# Fitting a minibinder to a bacterial GST C-terminal domain-containing protein

The site on this bacterial GST C-terminal domain-containing protein poses a mixed chemical problem. A binder must cover nonpolar side chains on several helices, accommodate charged groups nearby, and satisfy the backbone along the edge of a β-strand. Every structure and binding effect described here is computed, and none is measured.

Target sequence: MDTSTDPSTRVFESGAILVYLAEKFNEFLPSDASARAECMSWLFWQMGSAPYLGGGFGHFYAYAPKKYEYPINRYAMEVKRQLDLLDKNLGEREYICGKEYNIADIAIHSWYGTLVLNNAYNSSEFLEVDSYKNVVRWAKQITERPAFKRGSLVNRKPNGPDDNAILERHDASDIKI

Starting binder, 64 residues: MRRRRFDVEEAREEMRRLLERLENGEEGDPDELEELLIIVARMSFENGSSSVVLEIPAPAREER

Predicted starting complex, target first:
Amino acid sequence: MDTSTDPSTRVFESGAILVYLAEKFNEFLPSDASARAECMSWLFWQMGSAPYLGGGFGHFYAYAPKKYEYPINRYAMEVKRQLDLLDKNLGEREYICGKEYNIADIAIHSWYGTLVLNNAYNSSEFLEVDSYKNVVRWAKQITERPAFKRGSLVNRKPNGPDDNAILERHDASDIKI
Amino acid sequence: MRRRRFDVEEAREEMRRLLERLENGEEGDPDELEELLIIVARMSFENGSSSVVLEIPAPAREER
């Protein structure tokens, strides 16, 4: 393919898109090589970890047609391990990578911030999410940002603030149309 | 009624509008960029990462 005359750039996976846009517009990705490496590490951590939260825990706890105790407990253990890791890291830092908010925060917040603040999968009591105090502090801090408030409104109709809660996200009917 | 479901195509269109504004501005507004990045992350969360594809025309390459 001749891309020299009018090439397009194809980017897929949310993590890659976040990196691409942050580099393109030179914001929210550290320029220092060491800081950038940690930011990328957290981004890849989120990409590898979040499926166990969504496709694993969320599926078996909230959406599966029957309750299967072993998978629920197994995935709950994994999610709690992930929350413990985040909580320990955020106990030492204001943001995921340290002092500065970046794409690692944006990526992780979309999954784990929603989990601890918005009762994702109706699981807040079961997972004891309020016990992860540093994650909760960090997640609330980010929700106060103007850009977060605007980004959270995409697809919001017709109701007001009560629609910030994630009541239903996906089930088997969503996958099949 | 499926009003509570995340509409992937509506989100993609909003992403395109934000990206266009950022590319047409002399300097990208960090606040608008942050909003765009948050929508990207929401799309992954709401719909699975495999459904998020962004194709970006190359004319910005000639202005570097």
């Amino acid at each position: 393919m001749d891309t020299s005359t009018d090439p397009s750039t194809r980017v897929f996976e949310s993590g890659a898109i976040l990196v691409y846009l942050a580099e393109k517009f030179n914001e929210f990705l550290p320029s220092d090589a060491s800081a950038r490496a940690e930011c990328m590490s957290w981004l890849f951590w989120q990409m590898g970890s979040a499926p166990y939260l969504g496709g694993g825990f969320g599926h078996f706890y909230a959406y599966a047609p029957k309750k299967y105790e072993y998978p629920i407990n197994r995935y709950a253990m994994e999610v709690k391990r992930q929350l413990d890791l985040l909580d320990k890291n955020l106990g030492e830092r204001e943001y995921i990578c340290g002092k500065e908010y970046n794409i690692a925060d944006i990526a992780i917040h979309s999954w784990y911030g929603t989990l601890v603040l918005n009762n994702a999968y109706n699981s807040s009591e079961f997972l004891e999410v309020d016990s992860y105090k540093n994650v909760v502090r960090w997640a609330k801090q980010i929700t106060e940002r103007p850009a977060f408030k605007r980004g959270s409104l995409v697809n919001r109709k017709p109701n007001g603030p009560d629609d910030n809660a994630i009541l239903e996200r996906h089930d088997a009917s969503d996958i099949k149309i | 009624m499926r009003r509570r479901r995340f509409d992937v195509e509506e989100a993609r269109e909003e992403m395109r509008r934000l990206l266009e504004r950022l590319e047409n501005g002399e300097e990208g507004d960090p606040d608008e960029l942050e909003e765009l990045l948050i929508i990207v992350a929401r799309m992954s969360f709401e719909n699975g990462s495999s459904s998020v594809v962004l194709e970006i025309p190359a004319p910005a390459r000639e202005e570097r």

The starting binder lays its second helix across the target's Leu18, Leu21, Phe28 and Ile106, and pairs a short strand with the target's Thr9 and Val11. Each design is compared with the working design, the best one up to that point.

## L54Q

With L54Q in place, the binder is predicted to match the starting design, which remains the working design. In the binder's strand, Leu54 pairs with the backbone of target Val11 and rests against Ile17 and Leu21. Polar glutamine only grazes Val11 and Ile17, and the binder repositions. The contacts do not explain why this loss is tolerated.

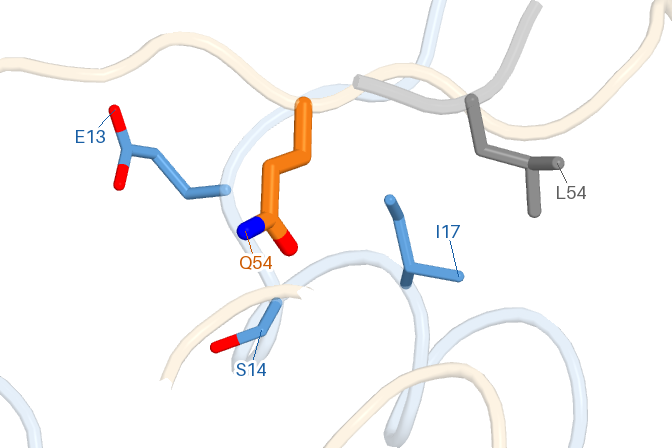
L54Q near target Glu13, Ser14 and Ile17, with the earlier binder overlaid on the new pose, the old side chain gray, the new one orange and target residues blue. Dashes in these pictures mark polar contacts in a single prediction; a bond that most other predictions lack is treated as absent in the text.

## D7Q, P30R and S50N

If D7Q, P30R and S50N go ahead, the working design is expected to be outperformed, so all three are carried forward. Loop residue Ser50 scarcely reaches target Glu13, whereas Asn50, whose amide both donates and accepts hydrogen bonds, bonds to target Ser14, Gln46 and Trp111. On the second helix, Arg30 adds a salt bridge to target Glu27 and contact with Phe28, though it lies near the like-charged Arg145. Gln7 gives up the backbone hydrogen bond that Asp7 makes with target Asn155. The binder also shifts, and no single substitution can take the credit.

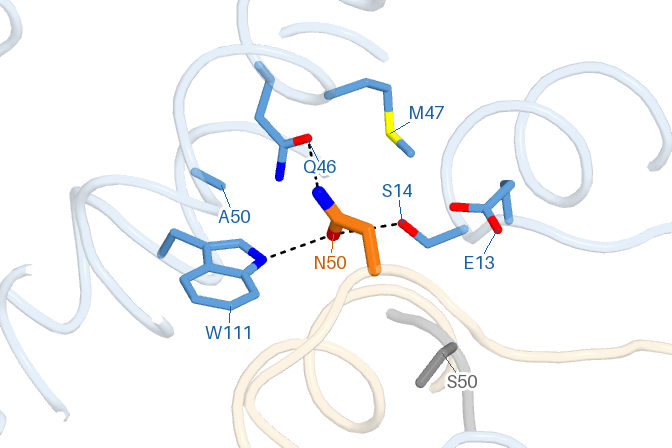
S50N among target Ser14, Gln46, Met47 and Trp111, with the earlier binder overlaid.

## R5V, M15L and V53F

Note on R5V, M15L and V53F: predicted binding goes down, and the set is dropped. On the first helix, Leu15 loses the contact that the longer methionine makes with target Ile177. In the strand, Phe53 stays against target Phe12 and adds Ile175, while loop residue Val5 merely brushes target His170. Lost packing or added bulk could be responsible.

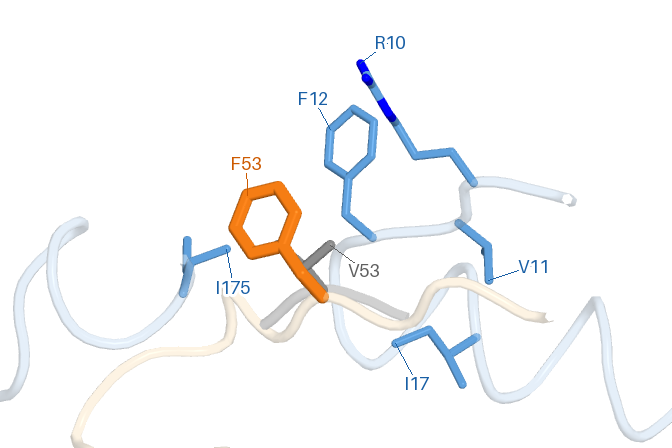
V53F beside target Arg10, Phe12 and Ile175.

## R30I, R42L and I56V

With R30I, R42L and I56V in place, the binder is modelled as equal to the working design, which stands. Ile30 still touches target Glu27 and Phe28 without a salt bridge. Further along that helix, Leu42 keeps arginine's contacts with target Ser152 and Asn155 and adds Ser110. Val56 preserves backbone pairing with target Thr9. Neither arginine's charge appears essential.

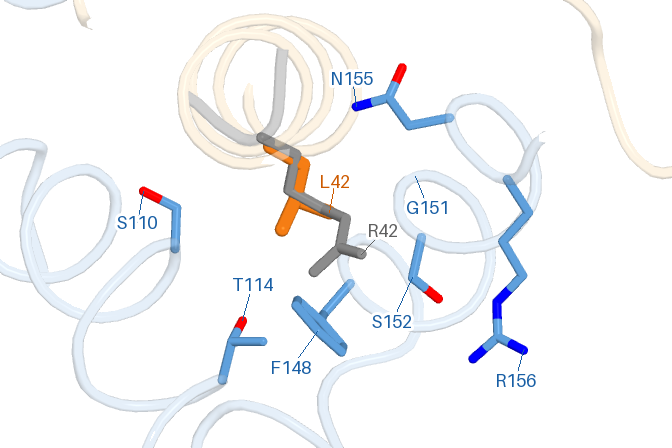
R42L near target Ser110, Ser152 and Asn155.

## D31W

If D31W goes ahead, the working design is predicted to be the better binder, so aspartate stays. Early in the second helix, Asp31 forms a salt bridge with target Arg150. Tryptophan replaces this with packing against target Pro146. Since the substitution comes alone, it suggests that an opposite charge serves this spot better than a large ring.

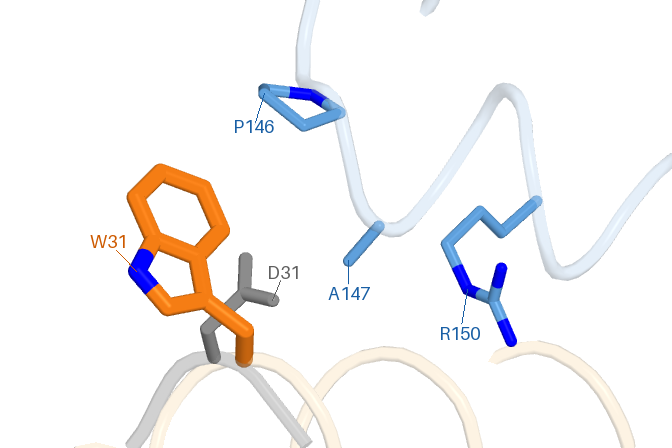
D31W beside target Pro146, Ala147 and Arg150.

## R5Q

Note on R5Q: computed binding stays put, and the substitution is not kept. Neither arginine nor glutamine has a lasting target contact from this N-terminal loop position, which probably explains why the charge matters little.

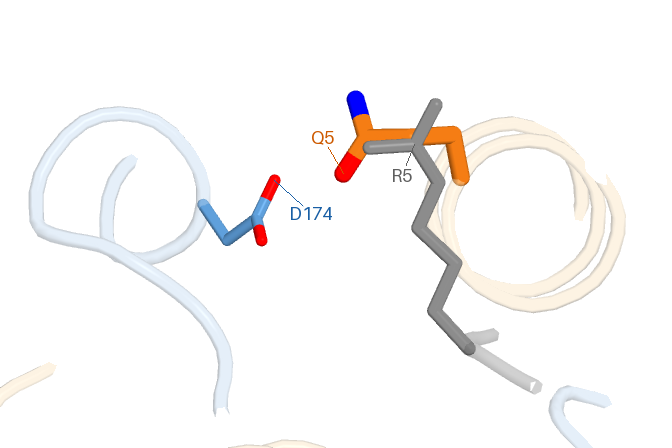
R5Q and target Asp174, with the earlier binder overlaid.

## N50M

With N50M in place, the binder is expected to match the working design, and asparagine is retained. Methionine abandons the hydrogen bonds to target Ser14, Gln46 and Trp111 and leans on Ile175 instead. Binder Val52 also loses its backbone bond to target Glu13. The polar network looks valuable, yet nonpolar contact elsewhere may be able to replace it.

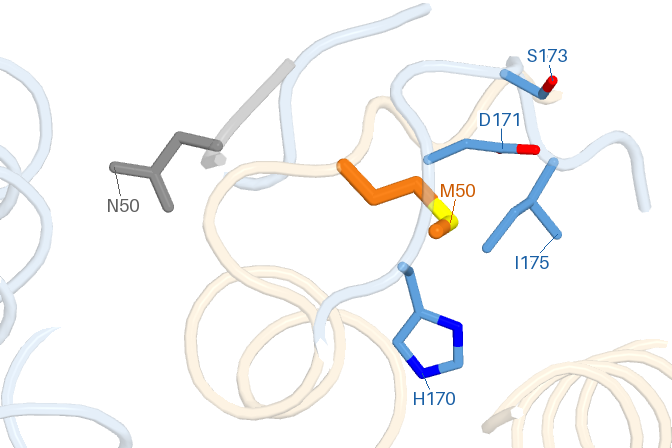
N50M near target His170, Asp171 and Ile175, with the earlier binder overlaid.

## L19A, R30N and L36E

If L19A, R30N and L36E go ahead, the working design is predicted to remain the stronger binder, and it is kept. Ala19, on the first helix, no longer reaches target Phe25. Glu36, on the second, loses leucine's contact with target Leu21, and Asn30 trades the salt bridge to target Glu27 for a hydrogen bond. The binder moves, breaking its Glu23 salt bridge to target Lys24. Thinner nonpolar cover is a plausible cause.

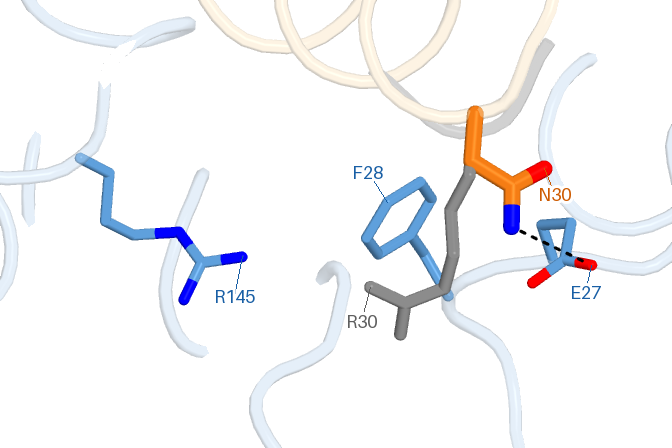
R30N beside target Glu27, Phe28 and Arg145.

## F6E, R30P and V53E

Note on F6E, R30P and V53E: modelled binding holds steady, and none is adopted. Glu53 stays against target Phe12, forms a salt bridge with Arg10, and makes backbone bonds to Ile175 and Ile177. Pro30 touches target Glu27 and Phe28 without arginine's salt bridge, while Glu6 loses a faint contact with target Asn155. Gains and losses may cancel.

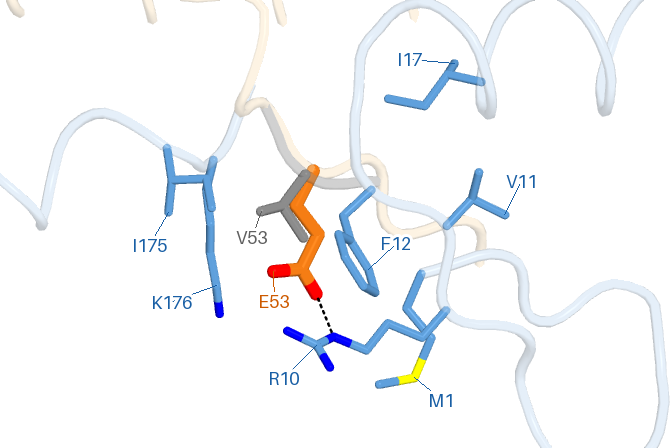
V53E near target Arg10, Phe12 and Ile175.

## E23D

With E23D in place, the binder's predicted performance equals that of the working design, which is unchanged. The shorter acid on the first helix gives up packing against target Lys24 and Phe25 but keeps the salt bridge to Lys24. Charge seems to matter more than length here.

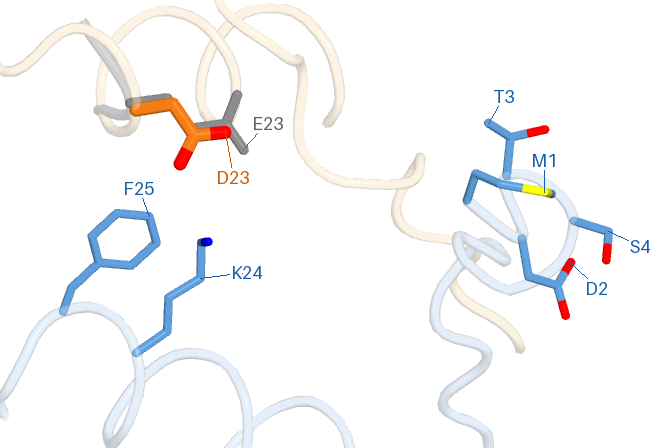
E23D beside target Lys24 and Phe25.

## Q7A

If Q7A goes ahead, the working design is expected to be matched, so glutamine stays. Gln7 only skims target Asn155, and alanine only skims Arg156. This loop side chain apparently contributes little.

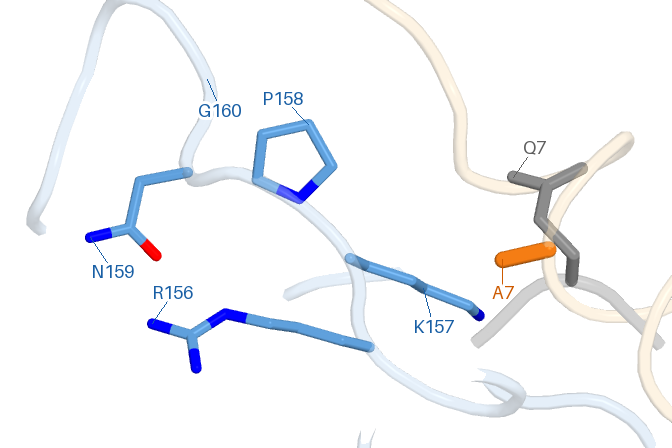
Q7A near target Arg156, Lys157 and Pro158.

## M1I, F45V and N50I

Note on M1I, F45V and N50I: predicted binding is about level, and the working design stands. On the second helix, Val45 retains phenylalanine's contacts with target Ser110 and Trp111 but not Thr114. Ile50 leaves asparagine's hydrogen bond partners for target Arg169 and Ile175, and the terminal Ile1 loses target Ile166. The binder resettles, and a new backbone bond from its Ser51 to target Ile175 may help compensate.

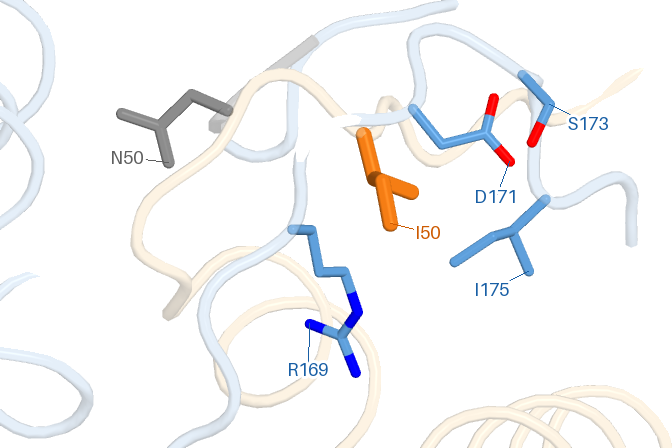
N50I near target Arg169 and Ile175, with the earlier binder overlaid.

## E10I, E23R and G48S

With E10I, E23R and G48S in place, the binder is computed to underperform the working design, and they are discarded. Arg23 loses glutamate's salt bridge to target Lys24 and its contact with Phe25, and the binder shifts. Position 10 has no stable target contact either way, and loop position 48 only grazes target Trp111. Charge reversal beside a lysine is the likeliest cause, consistent with the tolerance for aspartate, but it is not tested alone.

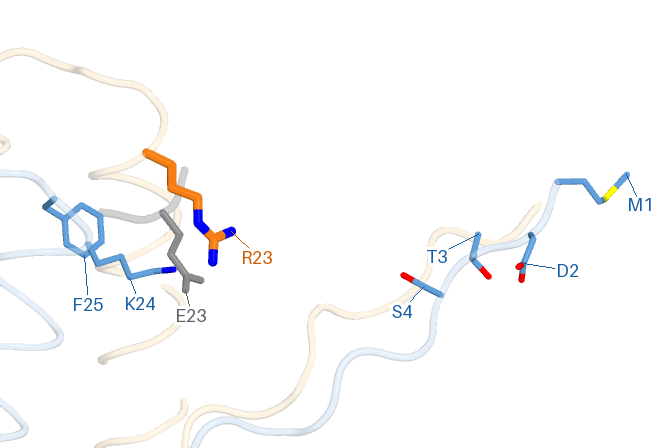
E23R near target Lys24 and Phe25.

## F6Y, L37Q and V53G

If F6Y, L37Q and V53G go ahead, the working design is predicted to be equalled, and it stays. Leu37 sits mid-helix among target Leu18, Leu21, Phe28 and Ile106. Glutamine keeps all but Phe28 and bonds to the Leu18 backbone, which may offset the cost of placing an amide in nonpolar surroundings. Gly53 barely reaches target Phe12, and Tyr6 makes no lasting contact.

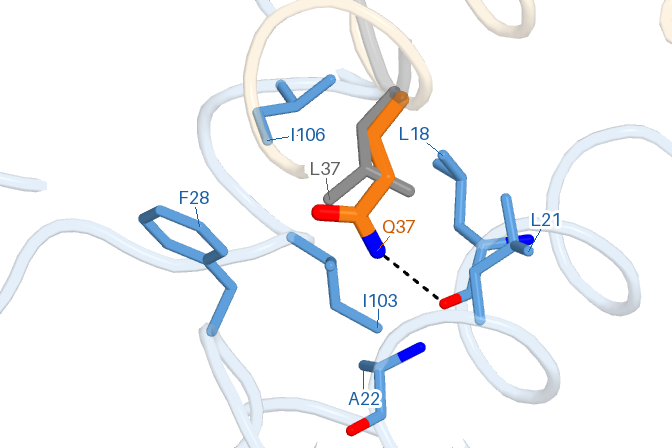
L37Q among target Leu18, Leu21, Phe28 and Ile106.

## I56Q

Note on I56Q: no real change in binding is predicted, and isoleucine is kept. Glutamine preserves the strand's backbone bond to target Thr9 and adds hydrogen bonds to Tyr20 and Lys24. These may only repay the cost of shedding water from the amide.

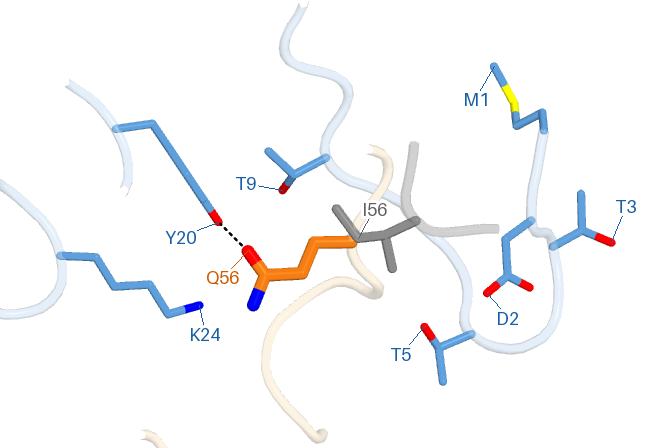
I56Q near target Thr9, Tyr20 and Lys24.

## E34Q, L37S and F45N

With E34Q, L37S and F45N in place, the binder is expected to fall behind the working design, so none is kept. All lie on the second helix. Gln34 still bonds to target Tyr101, but the salt bridge to Arg145 becomes a hydrogen bond. Small Ser37 retains only target Ile106. Asn45 bonds to the backbone of target Ser110 and loses Thr114. Weaker charge pairing and reduced packing could both contribute.

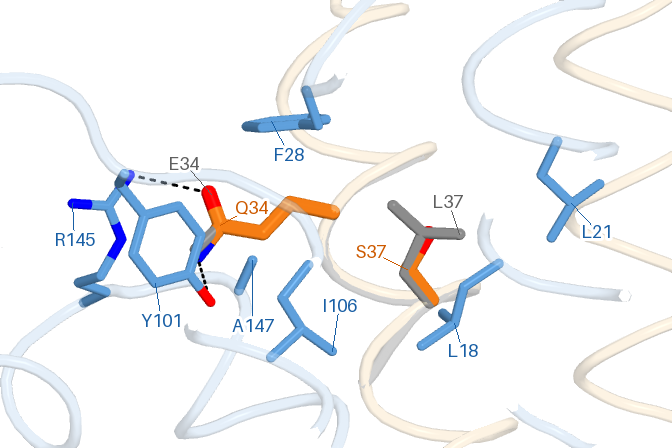
E34Q and L37S near target Leu21, Phe28, Tyr101, Ile106 and Arg145.

## F6Y, L36M and L37M

If F6Y, L36M and L37M go ahead, the working design is modelled as matched, and it is retained. Flexible Met37 keeps leucine's partners and extends to target Ala22 and Ile103. Met36 loses target Leu21, and Tyr6 again lacks a steady contact. Position 37 appears to accept several side chains of roughly leucine's length.

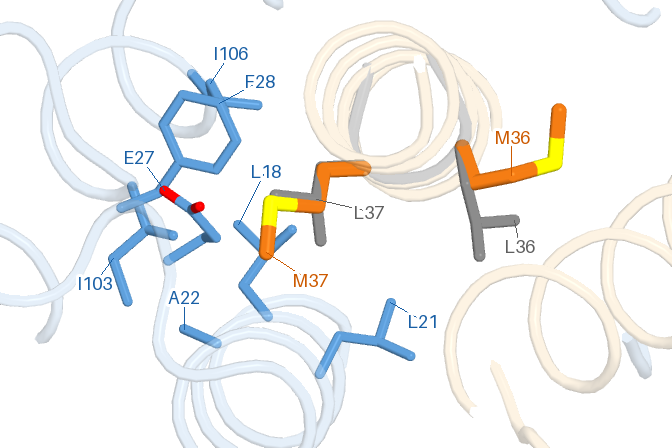
L36M and L37M near target Leu18, Leu21, Phe28 and Ile106.

## S44A

Note on S44A: predicted binding goes up, and the substitution is carried forward. Late in the second helix, Ser44 hydrogen bonds to target Trp111. Alanine only lightly touches Trp111 and Ser14, while binder Asn50 gains packing against Ser14. The contacts alone hardly explain the gain. Alanine favors helices more than serine does, and removing the hydroxyl may let the neighboring loop settle.

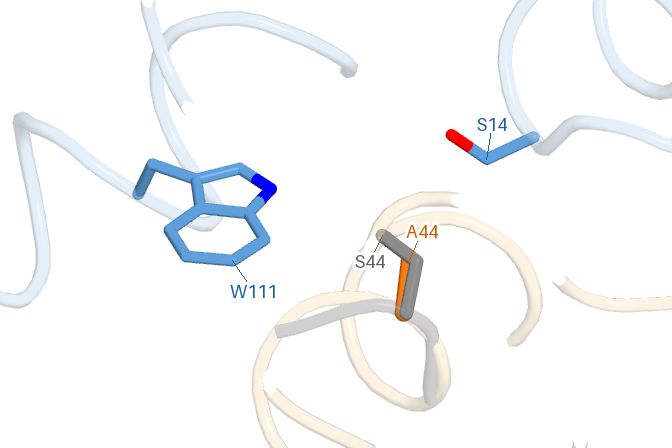
S44A beside target Ser14 and Trp111.

## What this target wants from a binder

The best design overall carries D7Q, P30R, S50N and S44A. It is predicted to outperform the starting binder, and its interface is modelled with confidence.

Final sequence: MRRRRFQVEEAREEMRRLLERLENGEEGDRDELEELLIIVARMAFENGSNSVVLEIPAPAREER

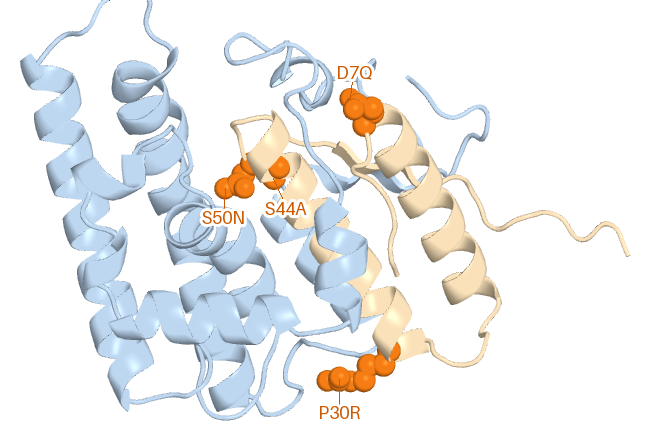
The final complex, with the target pale blue, the binder pale orange and the side chains that differ from the start as orange spheres.

The predictions favor a largely nonpolar helical face. Binder Leu33, Leu37, Ile38, Val40 and Ala41 cover target Leu18, Leu21, Phe28 and Ile106, while Leu19 and Leu22 meet target Phe25. Position 37 accepts leucine, methionine or glutamine, and position 45 accepts phenylalanine or valine against target Trp111. Alanine is preferred to serine at 44.

Around this face, the predictions favor acids opposite the target's basic residues. Asp31 and Glu35 face Arg150, Glu34 faces Arg145, and glutamate or aspartate at 23 faces Lys24. Asp31 has the most direct support.

The binder's strand pairs with the target through its backbone and tolerates varied side chains at 53, 54 and 56. Position 50 can be polar or nonpolar, with different partners, while positions 5, 6, 7 and 30 are permissive.

The clearest thing to avoid is replacing the acid at 31 with a bulky aromatic. On evidence from combined substitutions only, the predictions also disfavor a positive charge at 23, small or charged replacements for the leucines at 19, 36 and 37, and the pairing of Leu15 with Phe53.